The target was a ferritin/DPS domain-containing protein from Robinsoniella.

Target sequence: MMQNNSGSTRPVANPDPYPPIKVSRKNPYYAEMLYPAIRAQESEMTAITTYLYQHWILSDRFSDLGKTLMAISKVEMFHLYTIGELITMLGGDPKLANNACECWNADAIDYCQEVHHILAANIASEEGAAAFYQQTAKEIKDPCVSAVLNRLALDEILHVQIFREFLESDKRSV

Starting nanobody (both chains numbered sequentially): DVQLQASGGGSVQAGGSLRLSCVASQNVLKNYPAGWYRQVPGSQRERVALIGSDGARYAGSVEGRFTISRDNAKNSIYLQMNNLKPEDSAVYYCRADTRRFYWGQGTQVTVSS

Co-folded model of the target and the binder:
């Protein structure tokens, strides 16, 4: 199970338990609605890899942020796992390629190294992820799937708050 | 900077047809699920059609009358609306479903009795 064990001193996942990863029945239409979470430029795979990169380039100068980025990347790994399980149960294919058969690749990663840009971009990405999960949960009529998506959104909302705290701390350290 | 532009709305008598078009500034309609939504004043937007990698799906109220299609070369999706009824009157919006939802501007469809 996902744990906050990356050396971060702050929780990086919402304290509510994750609901069971279940579907009420096969529904490839609902699988289609979930594909952006794993296939898009702003997908869970992109979040994982971008936060790992940022951890590697920021940890010497920004130790707490670096540890926090690693911890958050592990939460995003759990999100990727969860969505892949749902897609499979719904009768979809969790491959990391878009509808035009273009594979996910490292062009999705934001390689910017400037900390203010990093925090602002991460906030925007996490806000988008939360909104995606919330809206998709509202549109899906499978209560098992909707419950999972709403719970994942809580993690993304927490990540927005965390990155905003770092951004405010950066502004004060002028 | 994804921009969607919906067009093709207008006024028609009941039983008539209209074809809506939506063009994207980037390949989002080719690469991701996309759909058509409609809204009457005071109500939430409702999905009427979705097209993805596994084909098209429709709301029950429009099935057999509406057809969604995609032209990847033109970065476009379409909604062919046949046998229109007064209850189909609404503002119609296209949407591309990346991790962000990109909405087109609405196009008004009005069906007279």
């Amino acid at each position: 199970m996902m744990q906050n064990n990356s050396g971060s001193t702050r929780p990086v996942a919402n304290p509510d338990p994750y609901p069971p990863i279940k579907v009420s029945r096969k529904n490839p239409y609902y699988a289609e609605m979930l594909y952006p979470a794993i296939r898009a430029q702003e997908s869970e795979m992109t979040a994982i890899t971008t936060y790992l990169y940022q951890h590697w380039i920021l940890s010497d100068r920004f130790s707490d942020l670096g540890k926090t980025l690693m911890a958050i990347s592990k939460v995003e790994m759990f999100h990727l796992y969860t969505i892949g399980e749902l897609i499979t149960m719904l009768g979809g294919d969790p491959k990391l390629a878009n509808n035009a058969c273009e594979c996910w690749n490292a062009d999705a990663i934001d390689y910017c190294q400037e900390v203010h840009h990093i925090l602002a971009a991460n906030i925007a990405s996490e806000e988008g992820a939360a909104a995606f999960y919330q809206q998709t949960a509202k549109e899906i009529k499978d209560p098992c799937v909707s419950a999972v998506l709403n719970r994942l959104a809580l993690d993304e909302i927490l990540h927005v708050q965390i990155f905003r705290e770092f951004l405010e701390s950066d502004k004060r350290s002028v | 900077d994804v921009q969607l532009q919906a067009s093709g709305g207008g006024s028609v008598q009941a039983g008539g047809s209209l074809r809506l078009s939506c063009v994207a500034s980037q390949n989002v309609l080719k690469n991701y699920p996309a759909g058509w939504y409609r809204q009457v004043p005071g109500s939430q937007r409702e999905r009427v059609a979705l097209i993805g990698s596994d084909g098209a799906r429709y709301a029950g109220s429009v099935e057999g009358r509406f057809t969604i299609s995609r032209d990847n070369a033109k970065n476009s999706i379409y909604l062919q609306m046949n046998n229109l009824k007064p209850e189909d009157s609404a503002v119609y919006y296209c949407r591309a479903d990346t991790r962000r939802f990109y909405w087109g501007q609405g196009t008004q469809v009005t069906v007279s009795s």

All structures and changes in binding described here were computed, not measured.

The first trial combined Tyr32Trp in the binder's CDR1 with Gly52Ala and Asp54Glu in CDR2. Tyr32 had rested against target Ala40, Gly52 had grazed Glu32 and Asn99, and Asp54 had sat near the like-charged Glu32. Together, the mutations were predicted to worsen binding. Trp32 added target Pro36 and Arg39, Ala52 met Glu32, and Glu54 lay against Pro28 and Glu32, preserving the charge conflict. Binder Lys30 and Asn31, however, lost their hold on the target's Asn98–Ala100 loop, which may have outweighed the added packing.

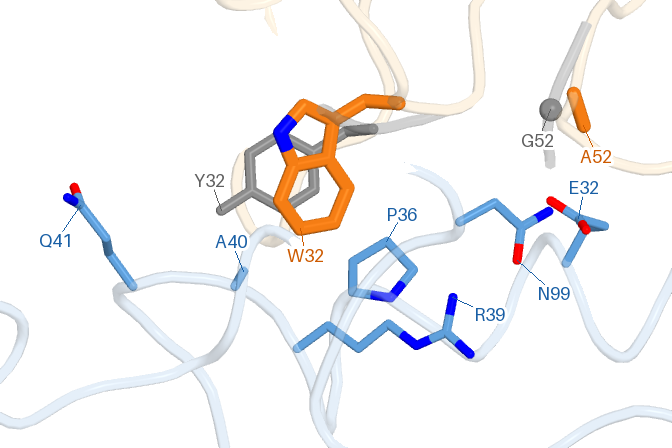
Tyr32Trp and Gly52Ala near target Glu32, Pro36, Arg39 and Ala40, with old side chains gray, new ones orange and target residues blue. The close-ups each come from a single predicted structure, whose polar contacts are dashed; a bond that most other predictions lack is treated as absent in the text.

The second trial made Pro33His alone, replacing a CDR1 proline that lay against target Glu32. Predicted binding fell sharply, and no reliable complex emerged. The compact, rigid proline may have shaped the loop and fitted a space too tight for histidine.

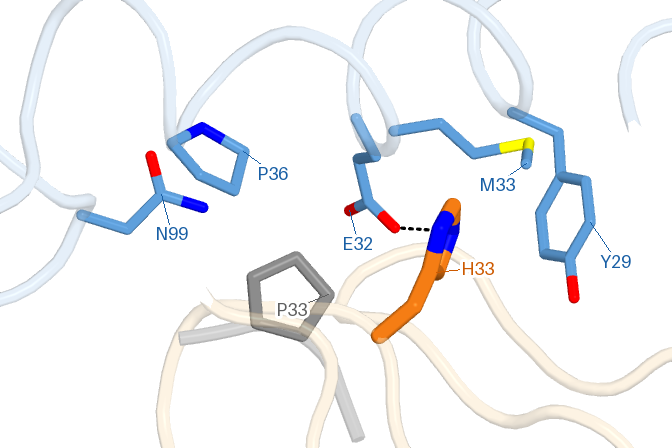
Pro33His with target Tyr29, Glu32, Met33 and Pro36.

Tyr32Gln, Arg57Trp and Phe101Val next altered all three CDRs, where the original residues touched target Ala40, Tyr29, and Phe132 with Gln135, respectively. The change badly hurt predicted binding and left the binder's placement uncertain. Removing two aromatic rings from the interface could have been costly, although no mutation was isolated.

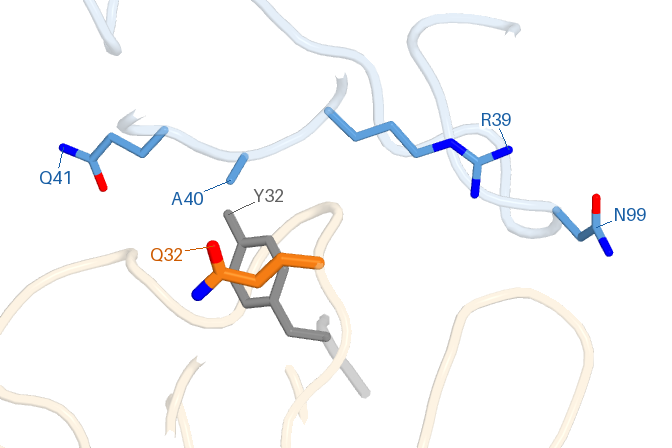
Tyr32Gln with target Arg39, Ala40 and Gln41.

The fourth trial joined Asn31Tyr, Leu50Trp and Phe101Gly. Binder Asn31 had contacted target Asn98 and made a backbone hydrogen bond with Asn99, Leu50 in CDR2 had leaned on Tyr29, and Phe101 on Phe132 and Gln135. This set was expected to weaken binding greatly, and gave no dependable structure. Crowding at the first two sites and a void at the third were plausible causes.

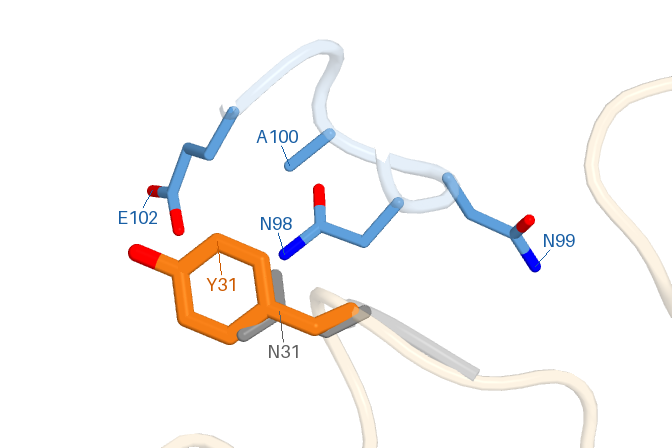
Asn31Tyr, laid onto the earlier design's pose, with target Asn98, Asn99 and Ala100.

Tyr32Met, Pro33Leu and Gly52Asn then changed the binder residues beside target Ala40 and Glu32. Computed binding dropped steeply, with no settled arrangement of the chains. Losing the proline may again have mattered, but so might placing a side chain where glycine had none.

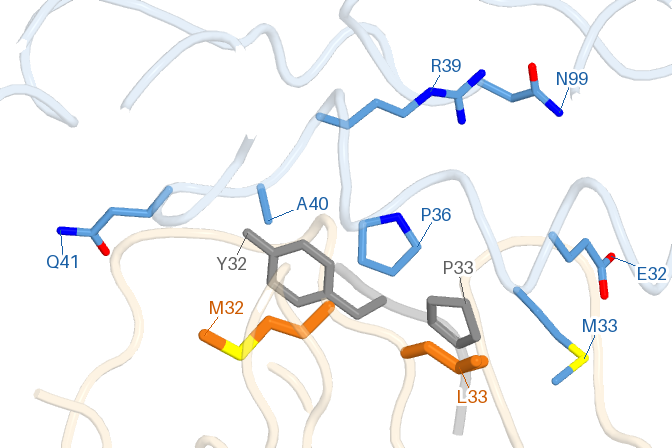
Pro33Leu and Tyr32Met with target Glu32, Pro36 and Ala40.

The sixth trial paired Tyr32Trp and Pro33Ala, at those same Ala40 and Glu32 contacts, with Arg95Ser in CDR3, where arginine formed a salt bridge to target Glu139. The change severely harmed predicted binding, and the complex could not be modelled reliably. Serine could not supply the positive charge, and alanine probably loosened CDR1.

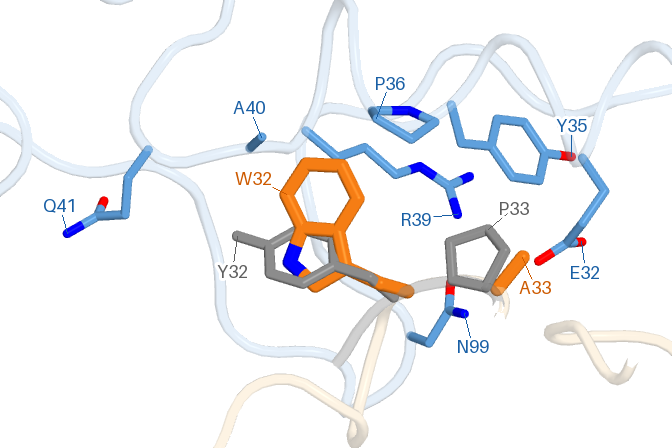
Tyr32Trp and Pro33Ala, laid onto the earlier design's pose, with target Glu32, Pro36 and Ala40.

Ser53Asn, Arg99Ile and Arg100Lys followed. Ser53 in CDR2 had hydrogen-bonded to target Glu32. In CDR3, Arg99 had reached among Ala37, Glu42, Ala129, Phe132 and Tyr133, bonding to the Glu42 backbone and pairing with Glu44, while Arg100 paired with Glu42. The combination was predicted to bind far less well and found no clear position. Disturbed hydrogen bonding or the poor reach of branched isoleucine could have been responsible.

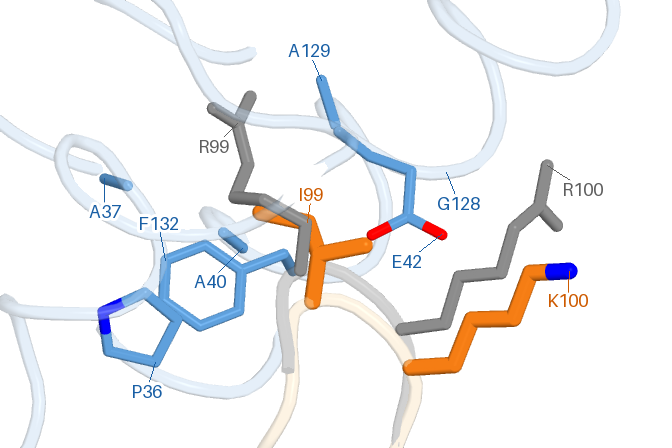
Arg99Ile and Arg100Lys with target Ala37, Glu42, Ala129 and Phe132.

The eighth trial made Lys30Arg, at a CDR1 residue touching target Ala100, and Arg99Phe, in the pocket bordered by Ala37, Ala129 and Phe132. Predicted binding rose, and this became the best design so far. Arg30 kept Ala100 and gained a salt bridge to Glu102. Phe99 gave up the arginine's polar bonds but retained its packing partners and extended to Pro36, Ser43 and Glu44. A ring plausibly suited the largely nonpolar pocket, though either mutation could have supplied the gain.

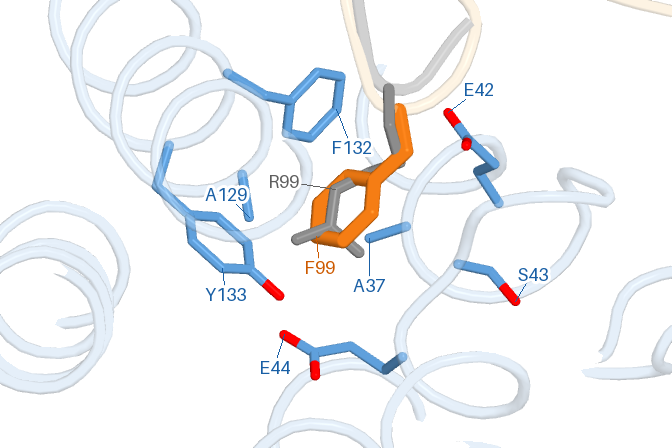
Arg99Phe with target Ala37, Glu42, Ala129, Phe132 and Tyr133.

On that design, Arg57Met replaced the residue lying on target Tyr29, and Phe99Pro replaced the ring in the pocket. The change was very damaging to predicted binding and produced no trustworthy complex. Proline would probably have left the pocket unfilled and constrained the CDR3 backbone.

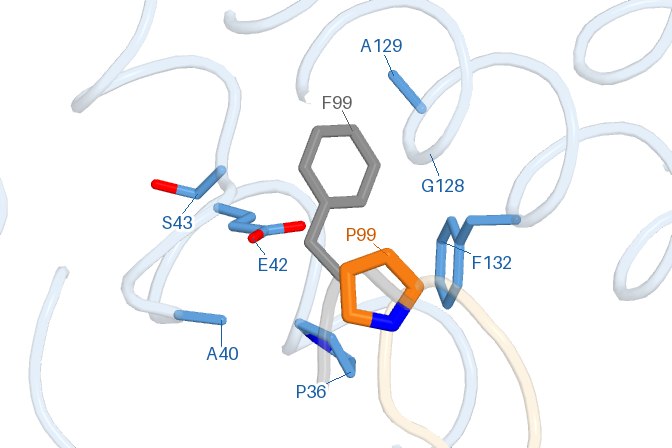
Phe99Pro with target Pro36, Glu42, Ala129 and Phe132.

The tenth trial tested Asp54Ser alone, removing the binder's negative charge beside target Glu32. It was predicted to weaken binding. Ser54 only brushed Pro28 and Glu32, while CDR1 lost the Arg30 contact with Ala100 and the hydrogen bonds from Asn31 and Tyr32 to the backbone of target Asn99 and Gln41. Any relief of repulsion was apparently outweighed by these losses.

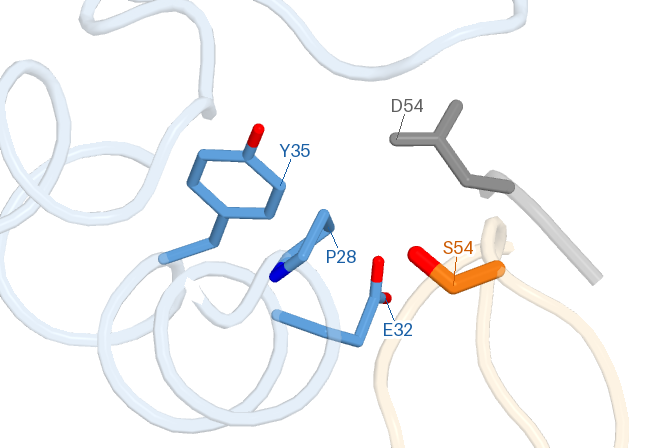
Asp54Ser with target Pro28, Glu32 and Tyr35.

Pro33Glu, Gly52Leu and Phe99Gln were tried next. Binder Pro33 now touched target Glu32 and Pro36, Gly52 lay at the edge of Glu32 and Asn99, and Phe99 occupied the pocket. Modelled binding declined drastically, leaving no credible placement. An acid beside Glu32, bulk in place of glycine and a polar amide in the pocket were all possible liabilities.

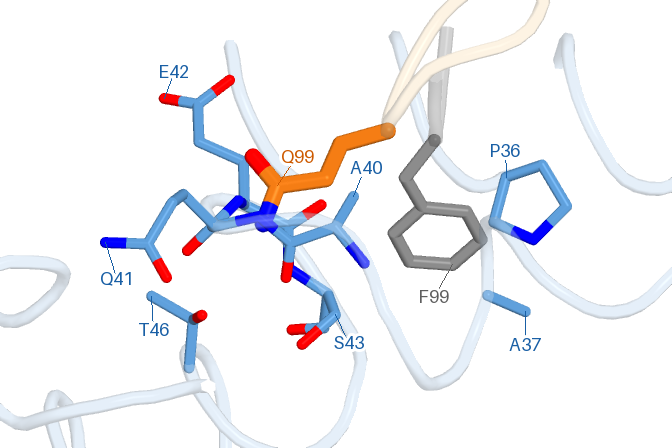
Phe99Gln, laid onto the earlier design's pose, with target Pro36, Ala37 and Glu42.

The twelfth trial combined Asp54Ser, beside target Glu32, with Phe99Met in the pocket. The change greatly hurt predicted binding. Ser54 hydrogen-bonded to Glu32, and Met99 kept most of the pocket but not Ser43 or Glu44. Binder Arg30 again left Ala100, and Asn31 lost its backbone bond to Asn99. Because the drop exceeded that of Asp54Ser alone, methionine seemed a poorer fit than phenylalanine in this setting.

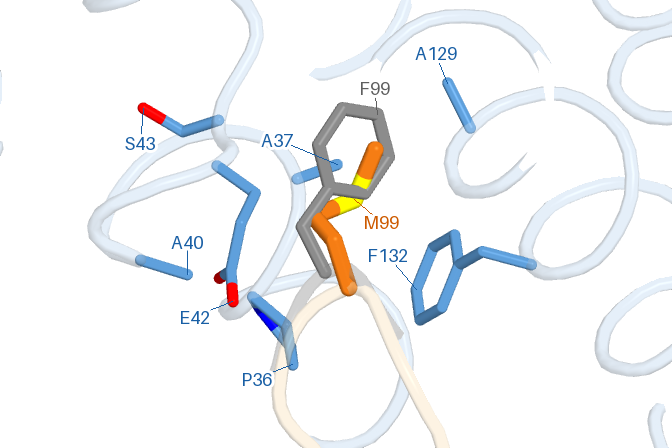
Phe99Met with target Pro36, Ala37, Ala129 and Phe132.

Leu50Pro, Asp54Arg and Phe99Leu then changed the binder residues facing target Tyr29, Glu32 and the pocket. They were expected to impair binding severely, and no convincing complex formed. Although arginine offered a complementary charge, proline may have distorted the strand at the start of CDR2.

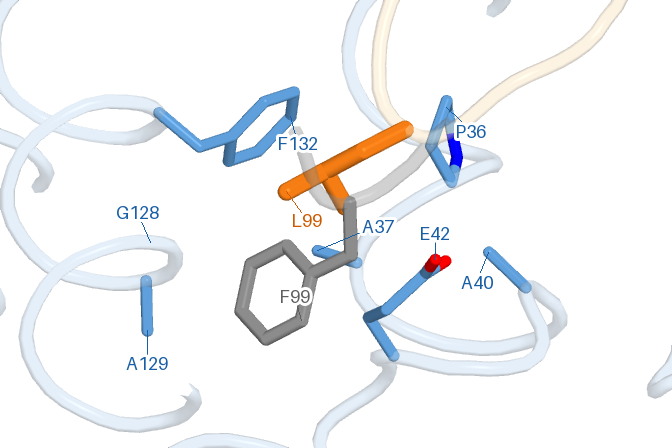
Phe99Leu with target Pro36, Ala37, Ala129 and Phe132.

The fourteenth trial made only Arg57Phe, at the CDR2 residue resting on target Tyr29. Predicted binding went up, making this the best design so far, with Arg30, Phe57 and Phe99 carried forward. The ring covered Pro28, Tyr29 and Glu32. Binder Asp54 also gained a backbone hydrogen bond with Glu32, although Pro33 lost contact with that residue. A flat, nonpolar side chain probably matched the proline and tyrosine rings better than flexible arginine had.

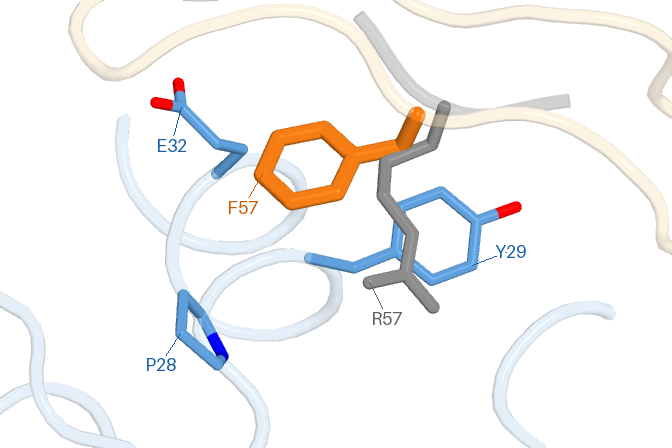
Arg57Phe with target Pro28, Tyr29 and Glu32.

Thr98Ser next trimmed a CDR3 residue that only skimmed target Pro36, Ala40 and Phe132. The change was about neutral for predicted binding and was not retained. Serine made the same light contacts, while binder Tyr32 lost touch with target Asn98. The threonine methyl group apparently contributed little.

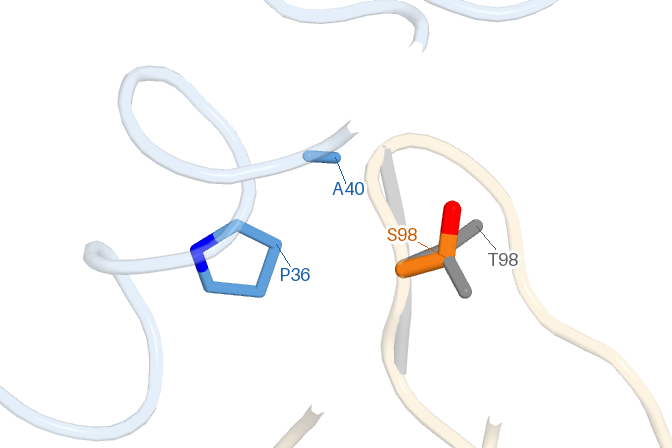
Thr98Ser with target Pro36 and Ala40.

The sixteenth trial introduced Ser53Leu, Thr98Phe and Phe99Trp, replacing a hydrogen-bonding partner of target Glu32, that lightly engaged threonine and the pocket residue. The set was predicted to worsen binding greatly and yielded no reliable structure. Leucine lacked the serine hydroxyl, and two enlarged neighbors may have overcrowded CDR3.

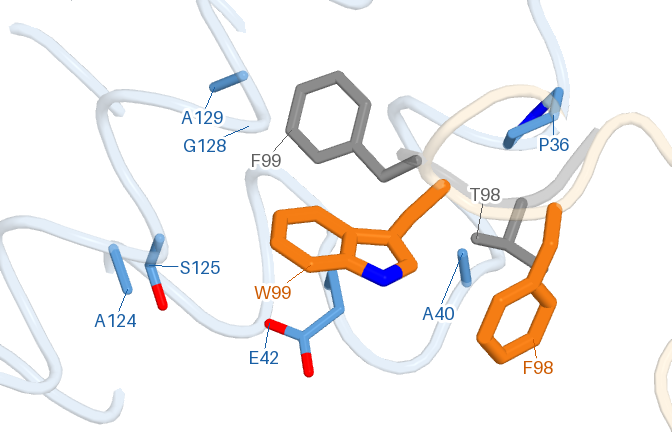
Phe99Trp and Thr98Phe with target Pro36, Ala40, Glu42 and Ala129.

Arg30Val, Gly55Tyr and Phe99Leu followed. Binder Arg30 had engaged target Ala100 and Glu102, Gly55 in CDR2 had scarcely reached Glu32, and Phe99 had filled the pocket. Computed binding fell a long way. Val30 merely grazed Asn99, and Leu99 kept only Ala37, Glu42, Ala129 and Phe132. Tyr55 met Pro28, but binder Phe57 lost Glu32 and Tyr32 lost Asn98. The new contact probably could not offset the missing salt bridge and thinner packing.

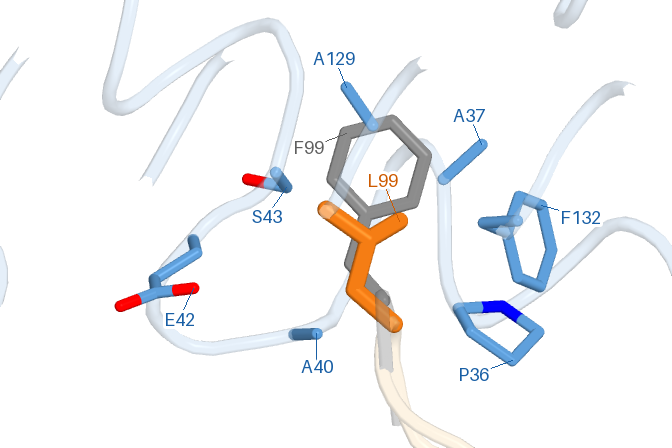
Phe99Leu with target Ala37, Glu42, Ala129 and Phe132.

The eighteenth trial combined Ala34Ser, at a CDR1 position without steady target contact, with Asp54Ser and Phe99Met. Asp54 had made a backbone hydrogen bond with target Glu32 despite their like charges, and Phe99 had spanned the pocket. The change helped predicted binding, and all three mutations were kept. Ser54 added hydrogen bonding to Glu32 without the repulsion, Met99 lay against Pro36, Ala37, Glu42, Ala129 and Phe132, and binder Pro33 regained Glu32. Ser34 still made no steady contact. Unlike in the twelfth trial, CDR1 kept its hold on the target loop. Phe57 or Ser34 may have allowed this, but the contacts did not reveal how.

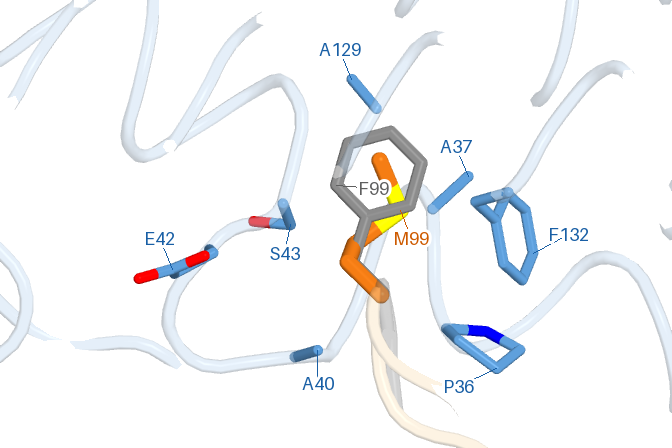
Phe99Met with target Pro36, Ala37, Glu42, Ala129 and Phe132.

This design, carrying Lys30Arg, Ala34Ser, Asp54Ser, Arg57Phe and Arg99Met, was the best overall. Its interface was modelled with confidence, and it was predicted to bind far better than the starting nanobody.

Final sequence: DVQLQASGGGSVQAGGSLRLSCVASQNVLRNYPSGWYRQVPGSQRERVALIGSSGAFYAGSVEGRFTISRDNAKNSIYLQMNNLKPEDSAVYYCRADTMRFYWGQGTQVTVSS

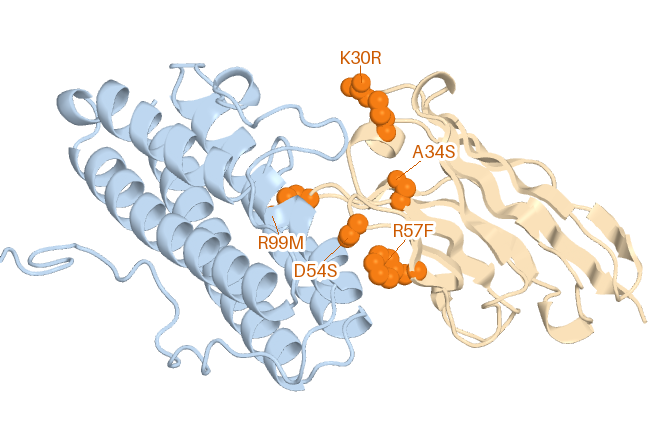
The final complex, with the target pale blue, the binder pale orange and the side chains that differ from the start as orange spheres.

Overall, the predictions favored a binder that covered the target's Pro28–Glu32 helical surface with Leu50 and an aromatic residue at position 57, where phenylalanine gave the only gain traced to a single mutation. Target Glu32 was met by small hydrogen-bonding residues at positions 53 and 54, although Ser54 appeared in an improved design only alongside Phe57, Ser34 and Met99. The pocket by target Ala37, Ala129 and Phe132 accepted phenylalanine or, in that same setting, methionine at position 99, with binder Phe101 resting nearby on Phe132 and Gln135.

The favored designs also placed arginine opposite the target's acids, with Arg30 facing Glu102, and Arg95 and the unvaried framework Arg47 facing Glu139. In CDR1 they kept Asn31, Tyr32 and Pro33, and loss of the Asn31 backbone bond to target Asn99 repeatedly accompanied weaker predicted binding. The predictions argued against replacing Pro33 and, less firmly because the mutations came in groups, against shrinking Phe101, enlarging Gly52 or Ser53, and introducing proline at positions 50 or 99.